# Notebook: a nanobody against a cytochrome b5 heme-binding domain-containing protein

A tryptophan on a helix of the target gives this site its character: a broad aromatic surface with a glutamate beside it and lysines nearby. The target is the cytochrome b5 heme-binding domain-containing protein from Ostreococcus, and the binder is a nanobody. Every structure and outcome here is computed; no assay has tested any of them.

Target sequence: MATRDGDGDAATTFTPATLRALVERSNGALCAFACDGVVFDATLGKDFYGVGGPYAALNGRDATRALATMKINVSDADEALGARGLTEEELKTLGEWRAKFESKYPRLGTFERRGEGN

Starting binder sequence: QVQLQESGGGSVQAGGSLKLSCAASGRGIIVLFIGWFRQAPGQDREFVATINLDGDPYYADSVKGRFTISRDNAKNTGYLQMNSLKPEDTAVYYCAAIARNLYGSGGIEDYWGQGTQVTVSS

Here is the predicted structure of the unmutated complex.
């Protein structure tokens, strides 16, 4: 079994641009997205997150708000908000999604918008 | 423990209709998404349709306009009305759900059914 560099990649900080580029250069082989500041490799869940799947639109994106609000798509405006202004119930839902991903998928790194926002 | 049971499969002539059901058994669950995947012999499993708690559906392009997904939250049951069936719709149809389990860990988990055969003959 090939060893993933998840521990080394856990120190990697992704921006919106670098996360999108990572997924795009994979030509569909990688399903990855950010949830609550963490980038997950969700390729093992490709039925949901892969091309043609219901959550395919999250791939290469910050999925924080879409997951917290139970949407299958993410607009650029909602993506930019991330977790800001989520209700207490939406934050609880986000935490449950994050716990699911932590239990099932490798972490590729963290996610920040600082480099994008000047 | 949550279990999903599919029913309503069978054989039908092209152009016909079938309605699949997926019942989630178990107390203390909230089904966040319920949906359908299918797998024909020799092919990868493919997404068909899903519906969230608010009733927002999402369909694969290959079934849009022919299939309608719905749910009954009181029964924790999802339905897939399949109209204008074609031979290429022949597959084992699997129900899948993402649910919050209030009694277990209290977390979000994914669940799969055993599958139900749909056969569409020319």
């Amino acid at each position: 079994m090939a060893t993933r560099d998840g521990d080394g990649d856990a120190a990697t900080t992704f921006t919106p641009a670098t996360l999108r580029a990572l997924v795009e250069r994979s030509n569909g082989a990688l399903c990855a997205f950010a949830c609550d500041g963490v980038v997950f490799d969700a390729t093992l869940g490709k039925d949901f997150y892969g091309v043609g799947g219901p959550y395919a639109a999250l791939n290469g994106r910050d999925a924080t708000r879409a997951l917290a609000t139970m949407k299958i798509n993410v607009s650029d405006a909602d993506e930019a908000l991330g977790a800001r202004g989520l209700t207490e119930e939406e934050l609880k839902t986000l935490g449950e999604w994050r716990a699911k991903f932590e239990s099932k998928y490798p972490r590729l790194g963290t996610f920040e918008r600082r480099g994008e926002g000047n | 423990q949550v279990q999903l049971q599919e029913s309503g499969g069978g054989s039908v002539q092209a152009g016909g209709s079938l309605k699949l059901s997926c019942a989630a058994s178990g107390r203390g669950i909230i089904v966040l998404f319920i949906g359908w995947f299918r797998q024909a012999p020799g092919q990868d499993r493919e997404f068909v349709a899903t519906i969230n708690l608010d009733g927002d559906p999402y369909y694969a392009d290959s079934v849009k306009g022919r299939f309608t997904i719905s749910r009954d939250n009181a029964k924790n049951t999802g339905y897939l009305q399949m109209n204008s069936l074609k031979p290429e719709d022949t597959a084992v149809y699997y129900c899948a759900a993402i649910a919050r389990n209030l009694y277990g860990s209290g977390g979000i988990e994914d669940y799969w059914g055993q599958g139900t055969q749909v056969t569409v003959s020319s």

Numbering is sequential along each chain. The tryptophan is the target's W97, and its neighbors are E96 and K100. A second helix supplies D47 and F48, and loops supply G52 to Y55 and M70 to N73.

In the starting model, the binder's CDR3 covers the W97 helix: I108 packs on E96 and W97, R100 forms a salt bridge with E96 and a hydrogen bond with T93, and D110 pairs with K100. In CDR1, F33 packs on Y55, M70 and I72. In CDR2, N52 hydrogen-bonds to the backbone of M70. Framework residue R45 forms a salt bridge with D47. This design is the first incumbent.

## Trial 1: F33→Y/N52→K

F33→Y/N52→K, applied to this binder, is predicted to yield a much looser binder of the target. The incumbent stays. F33 fills a greasy patch made by the target's Y55, M70 and I72, while N52 reaches the backbone of M70. The variant has no reliably modelled pose, so its new contacts cannot be read. Tyrosine adds a polar hydroxyl and lysine a positive charge; either may suit this patch poorly, and the pair does not say which matters.

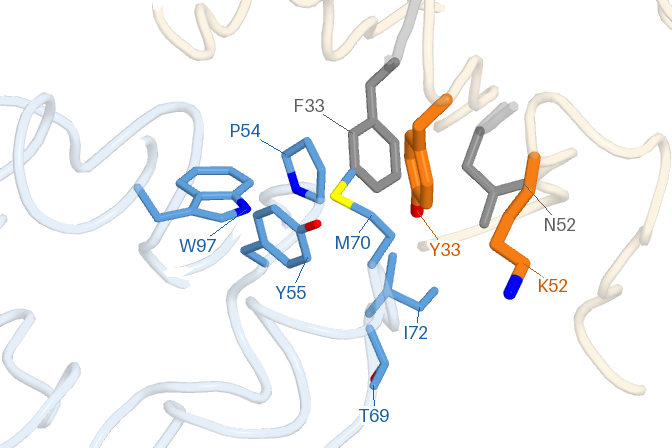
Close-up of F33→Y/N52→K, old side chains gray and new ones orange, with target residues including Y55, M70 and I72 in blue. The close-ups each come from a single predicted structure, whose polar contacts are dashed; a bond that most other predictions lack is treated as absent in the text.

## Trial 2: F33→V/N52→F/R100→L

There is reason to expect, from the model, that F33→V/N52→F/R100→L makes binding to the target weaker. The incumbent stays. Three contacts are at stake: F33's packing, N52's hydrogen bond to M70, and R100's salt bridge with the target's E96. The model does not settle on how the variant docks. Leucine has no charge to offer E96, which probably contributes, but the three mutations are not separated.

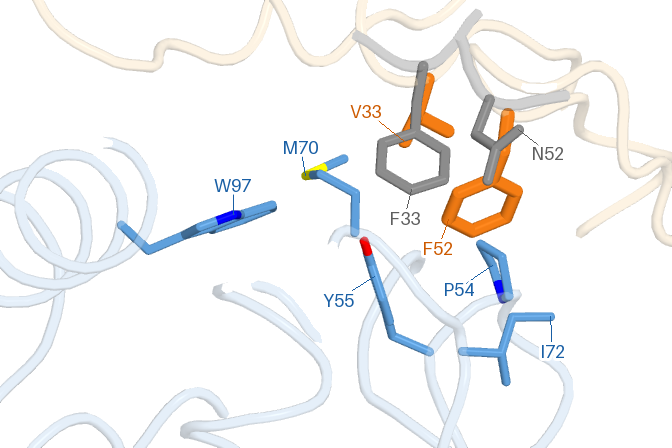
Close-up of F33→V/N52→F, with target residues including Y55, M70 and I72.

## Trial 3: F33→Y/R100→I

For the F33→Y/R100→I variant, predicted affinity for the target relative to the incumbent falls. The starting design remains in place. R100 sits in CDR3, close to the target's K92 but held by E96 and T93. Isoleucine would escape the repulsion from K92, yet it also gives up the attraction to E96, and that loss may weigh more. Y33 changes at the same time, and no trustworthy pose shows where either residue lands.

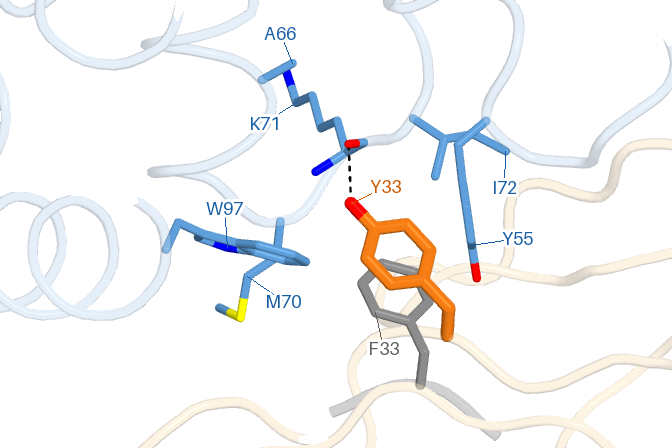
Close-up of F33→Y, with target residues including Y55, M70 and I72.

## Trial 4: T50→P/Y58→T/R100→Y

Against the target, T50→P/Y58→T/R100→Y makes for a much worse binder, by prediction. The incumbent is kept. In CDR2, T50 only grazes the target's P54, while Y58 packs on I72; R100 again holds E96. Threonine is much smaller than tyrosine, and tyrosine at position 100 carries no positive charge for E96. The lost charge is a plausible part of the drop, though the variant's docking is too uncertain to divide the blame.

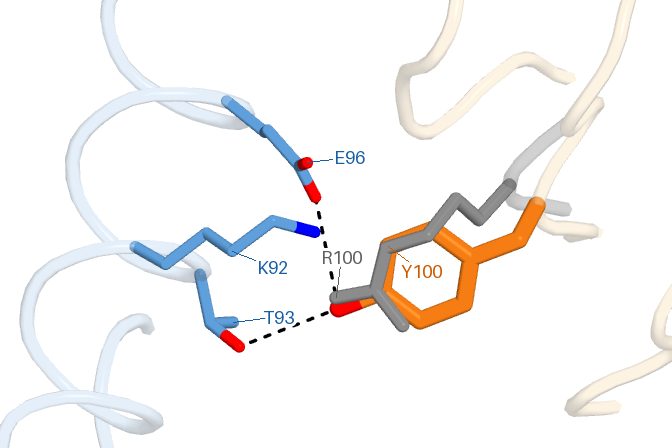
Close-up of R100→Y, with target residues K92, T93 and E96.

## Trial 5: I30→R/D56→S

The I30→R/D56→S variant was built from the incumbent. Toward the target, it is predicted to be the stronger binder, by a plain margin. It becomes the new incumbent, carrying R30 and S56. Neither position, one in CDR1 and one in CDR2, has a steady contact with the target before or after. The one recorded gain is T50 packing on the target's P54. The contacts do not really explain the improvement, and the two mutations share it.

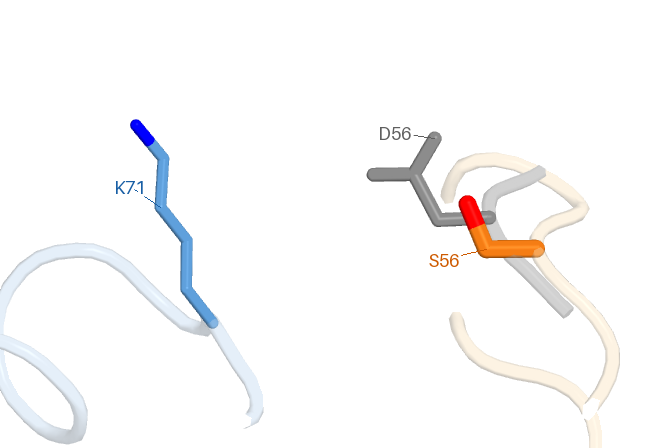
Close-up of D56→S, with target residue K71.

## Trial 6: G107→K/D110→T

G107→K/D110→T, applied to this binder, is predicted to yield a much looser binder of the target. The incumbent stays. In this background D110 forms salt bridges with two target lysines, K100 and K104, and G107 lies at the edge of E96. Threonine has no charge for the lysines, while K107 adds another positive group nearby. That shift in charge may hurt, but the pose is unresolved and the mutations came together.

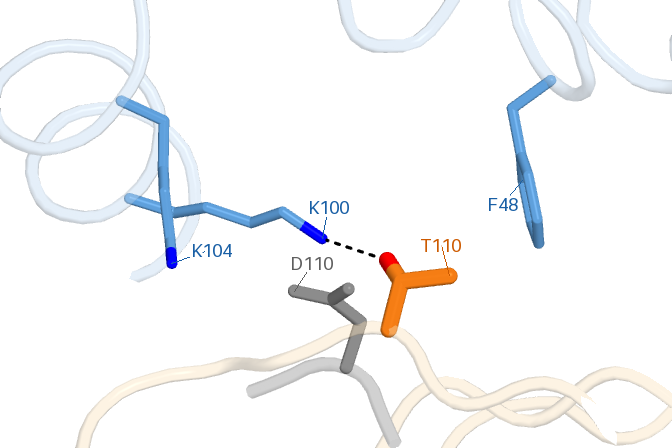
Close-up of D110→T, with target residues F48, K100 and K104.

## Trial 7: Y58→F/D110→V

There is reason to expect, on the computed evidence, that Y58→F/D110→V makes binding to the target much weaker. The incumbent stays. Y58 now packs on the target's P54, and phenylalanine keeps the aromatic ring while dropping the hydroxyl. The larger chemical change is at 110, where valine cannot pair with K100 and K104. Losing that charge is the likelier cause, although no dependable pose confirms it.

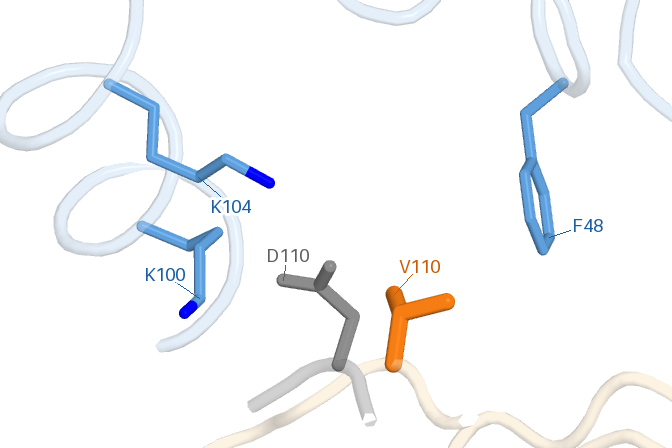
Close-up of D110→V, with target residues F48, K100 and K104.

## Trial 8: F33→L/D110→K

For the F33→L/D110→K variant, predicted affinity for the target relative to the incumbent falls a long way. The incumbent is unchanged. F33 now packs on the target's F48, P54 and Y55; leucine is still greasy but lacks the ring. At 110, the charge is reversed, setting a lysine where K100 and K104 had an acidic partner. Repulsion there is a reasonable inference, but the variant's own contacts are not resolved.

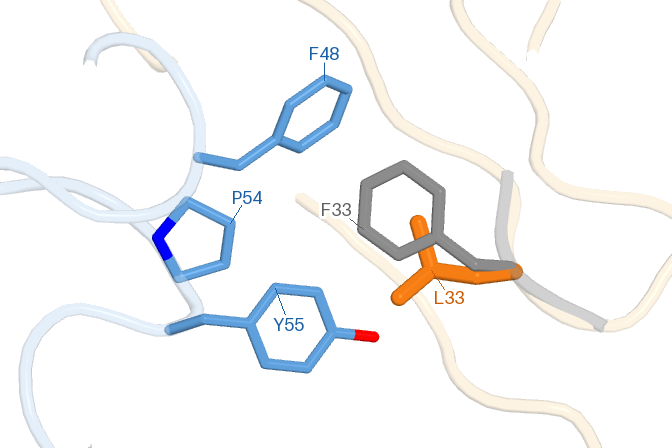
Close-up of F33→L, the variant laid onto the earlier design's pose, with target residues F48, P54 and Y55.

## Trial 9: F33→V/I108→Y

Against the target, F33→V/I108→Y makes for a much worse binder in the prediction. The incumbent holds. I108, in CDR3, packs on the target's E96 and W97. Tyrosine is bulkier and carries a hydroxyl, so it may not fit the space isoleucine fills; V33, meanwhile, offers less surface than phenylalanine. Neither effect is isolated, and the model gives no clear placement for the new side chains.

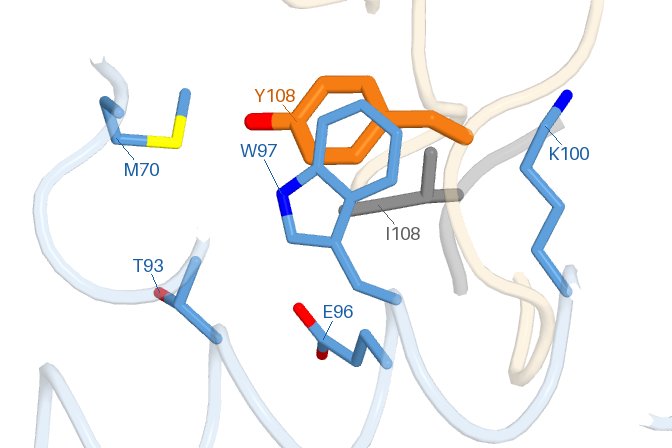
Close-up of I108→Y, with target residues including E96, W97 and K100.

## Trial 10: F33→E/G104→A

The F33→E/G104→A variant was built from the incumbent. Toward the target, it is predicted to be the stronger binder, by a plain margin. E33 and A104 are carried forward. F33's packing on F48 and P54 disappears, but E33 both packs on the target's Y55 and hydrogen-bonds to it. That polar contact may compensate for the lost ring. A104 has no steady contact, while D110 gains packing on F48. Credit stays with the pair.

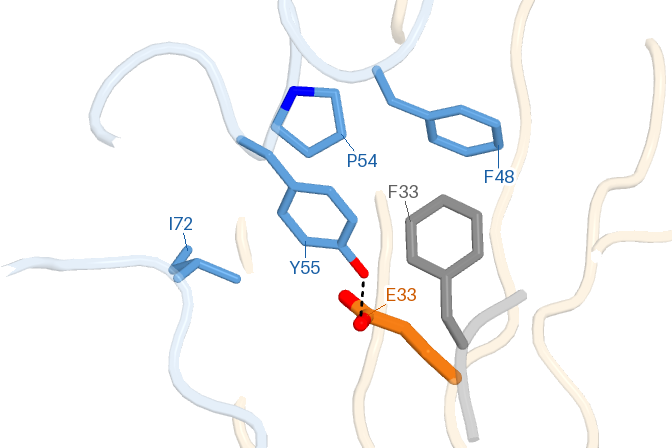
Close-up of F33→E, with target residues F48, P54, Y55 and I72.

## Trial 11: V31→I/E33→F

V31→I/E33→F, applied to this binder, is predicted to yield a looser binder of the target. The incumbent keeps E33. Position 31 has no steady target contact with either residue. At 33, the hydrogen bond and packing on the target's Y55 give way to phenylalanine packing on P54 alone. In this pose, the ring appears to recover too little to replace the polar contact.

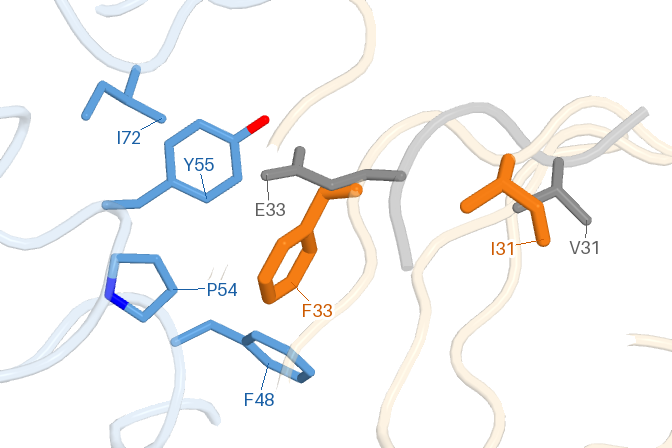
Close-up of V31→I/E33→F, with target residues F48, P54, Y55 and I72.

## Trial 12: E33→K/G106→P

There is reason to expect, from the computed result, that E33→K/G106→P makes binding to the target much weaker. The incumbent stays. E33 holds the target's Y55, and G106 lies at the fringe of E96 and A99. Lysine reverses the charge at 33, while proline restricts a flexible glycine position in CDR3. The stiffer loop may disturb the neighboring contacts, but with no firm pose the two changes cannot be told apart.

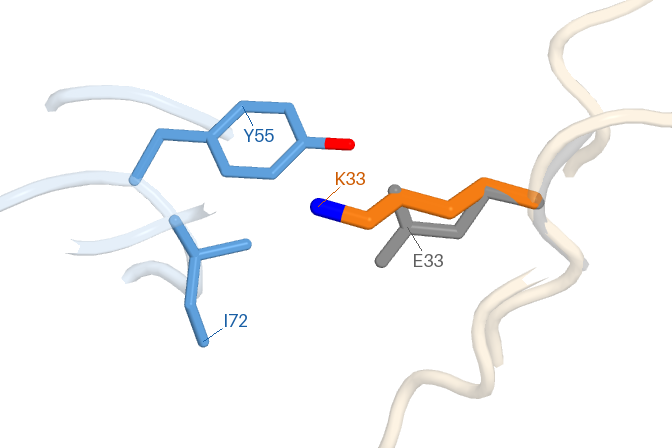
Close-up of E33→K, the variant laid onto the earlier design's pose, with target residues Y55 and I72.

## Trial 13: I98→W/I108→Y

For the I98→W/I108→Y variant, predicted affinity for the target relative to the incumbent falls sharply. The incumbent is retained. Both isoleucines, in CDR3, pack against the target's W97; I98 also meets Y55 and I108 meets E96. Two larger aromatic side chains may crowd this region. The docking is not modelled with confidence, so that remains an inference about the pair.

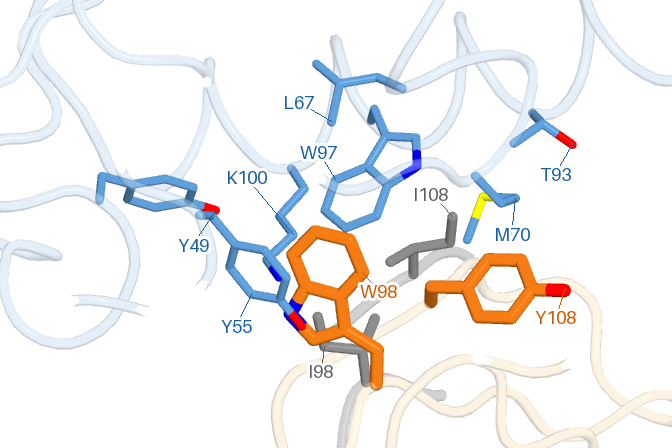
Close-up of I98→W/I108→Y, with target residues including Y55, W97 and K100.

## Trial 14: R100→N/I108→T

Against the target, R100→N/I108→T makes for a much worse binder, the model predicts. The incumbent stays. Here the new contacts are visible. N100 keeps a hydrogen bond to the target's E96 but has no charge for a salt bridge, and the bond to T93 is gone. T108 packs on K100 instead of E96 and W97. Smaller, uncharged replacements probably leave the helix less well held.

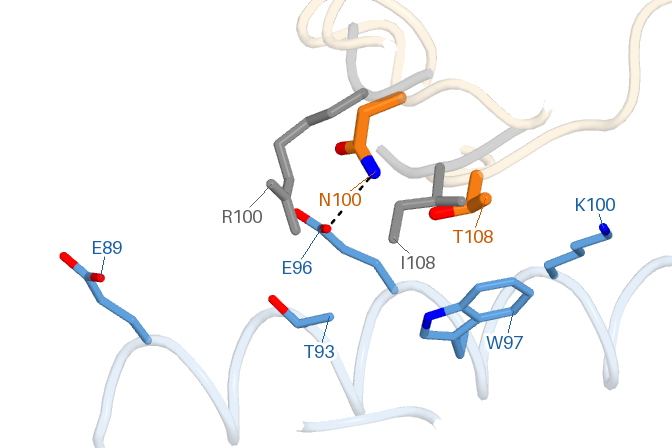
Close-up of R100→N/I108→T, with target residues including T93, E96, W97 and K100.

## Trial 15: G106→H/G107→N

The G106→H/G107→N variant was built from the incumbent. Toward the target, it is predicted to be neither stronger nor weaker. The incumbent keeps both glycines. H106 packs on the target's S103, and N107 packs on E96 and hydrogen-bonds to it. These are real additions in the model, yet they bring no overall gain; the contacts do not show what offsets them.

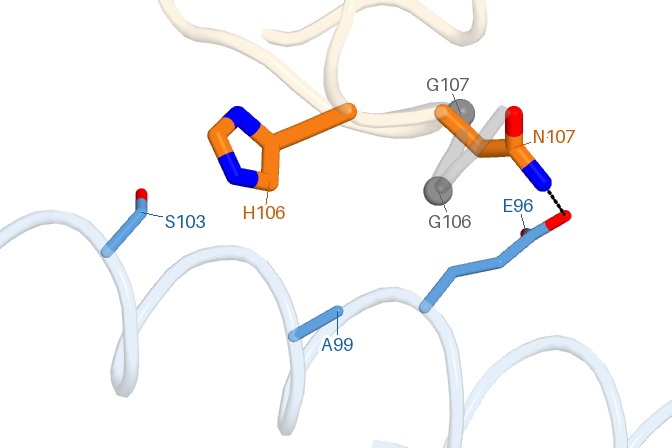
Close-up of G106→H/G107→N, with target residues E96, A99 and S103.

## Trial 16: I108→Q/D110→I

I108→Q/D110→I, applied to this binder, is predicted to yield a much looser binder of the target. The incumbent stays. Q108 still packs on the target's E96 and W97 and adds a hydrogen bond to E96. I110 keeps D110's packing on F48 but loses both lysine salt bridges, a likely cost. Elsewhere, N52 regains its bond to the M70 backbone, while L32, E33 and R100 lose contacts with M70, Y55 and T93 respectively.

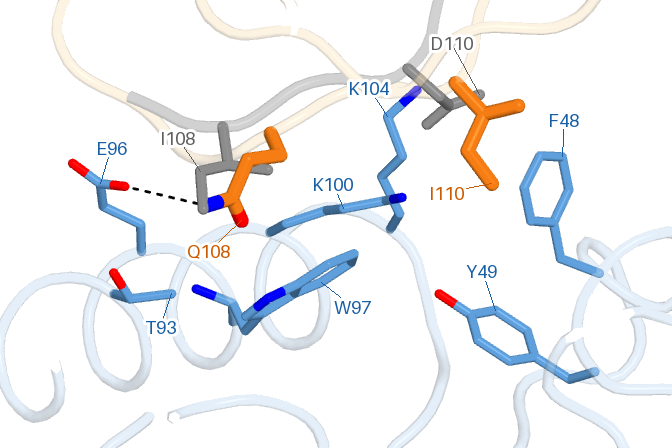
Close-up of I108→Q/D110→I, with target residues including F48, E96, W97, K100 and K104.

## Trial 17: E33→F/I98→P/D110→T

There is reason to expect, as far as prediction goes, that E33→F/I98→P/D110→T makes binding to the target much stronger. All three mutations enter the new incumbent. The pose shifts. F33 now packs on the target's P54, Y55, M70 and I72; P98 packs on M70; and T110 packs on F48 and Y55 and hydrogen-bonds to Y55, giving up D110's lysine pairs. The broad aromatic packing at 33 may help in this new pose, but the gain belongs to the combination.

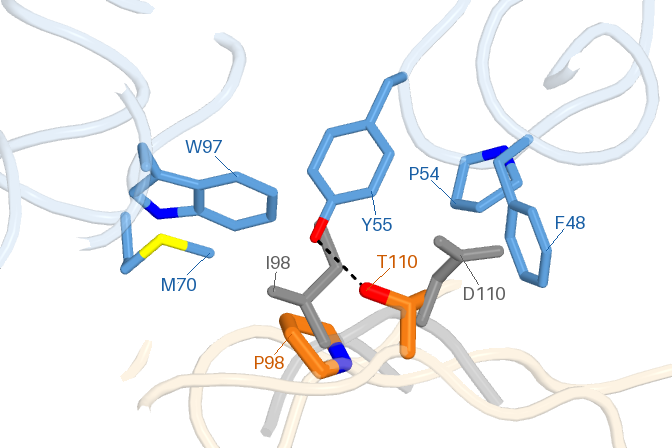
Close-up of I98→P/D110→T, the old binder laid onto the new pose, with target residues F48, P54, Y55, M70 and W97.

## Trial 18: T50→L/Y58→R

For the T50→L/Y58→R variant, predicted affinity for the target relative to the incumbent stays level. The incumbent keeps T50 and Y58. L50 only skims the target's I72, as T50 did, and R58 packs on N73 just as Y58 does. With the local contacts so little changed, an even result is unsurprising.

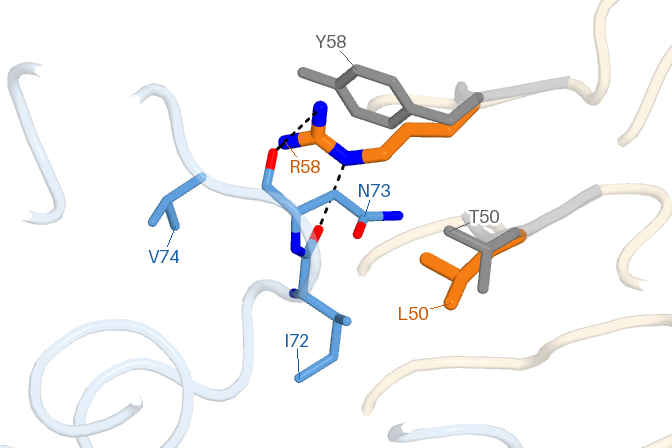
Close-up of T50→L/Y58→R, with target residues I72, N73 and V74.

## The final design

The overall best is the design from Trial 17. Relative to the start it carries I30→R, D56→S, I98→P, G104→A and D110→T, with phenylalanine back at 33. It is predicted to bind far better than the starting design, and its modelled interface is confident.

Final binder sequence: QVQLQESGGGSVQAGGSLKLSCAASGRGIRVLFIGWFRQAPGQDREFVATINLDGSPYYADSVKGRFTISRDNAKNTGYLQMNSLKPEDTAVYYCAAPARNLYASGGIETYWGQGTQVTVSS

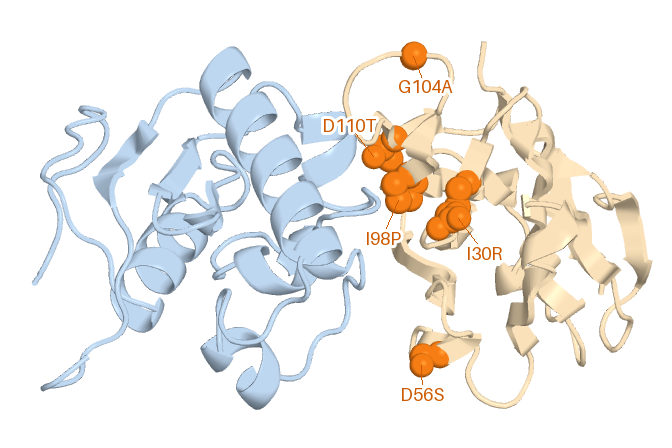
The whole final complex, target pale blue and binder pale orange, with side chains that differ from the start shown as orange spheres.

## What this target wants from a binder

The predictions favor a CDR3 that holds the W97 helix with both grease and charge. Position 108 favors isoleucine, which packs on M70 and W97 in the final model; tyrosine, threonine and glutamine all appear in losing variants. Position 100 favors arginine, paired with E96 and bonded to T93; leucine, isoleucine, tyrosine and asparagine all lose. Every one of these trials changed something else too, so the pattern is suggestive, not proven.

Positions 33 and 110 depend on the pose. Phenylalanine at 33 suits the final one, where it covers P54, Y55, M70 and I72, yet glutamate served in an earlier one. At 110, losing aspartate accompanies large drops until the pose shifts; then threonine works against F48 and Y55, while neighboring E109 forms a salt bridge with K100. An acidic group near the target's lysines still looks useful.

The framework matters as well: R45 pairs with D47, and W112 packs on F48, G53 and P54. At the CDR2 edge, position 58 tolerates arginine in place of tyrosine in the final pose.

What to avoid, on this evidence, is removing the positive charge facing E96, replacing I108 with a polar or bulkier side chain, or placing lysine at 110. Added contacts at 106 and 107 are no guarantee of a gain.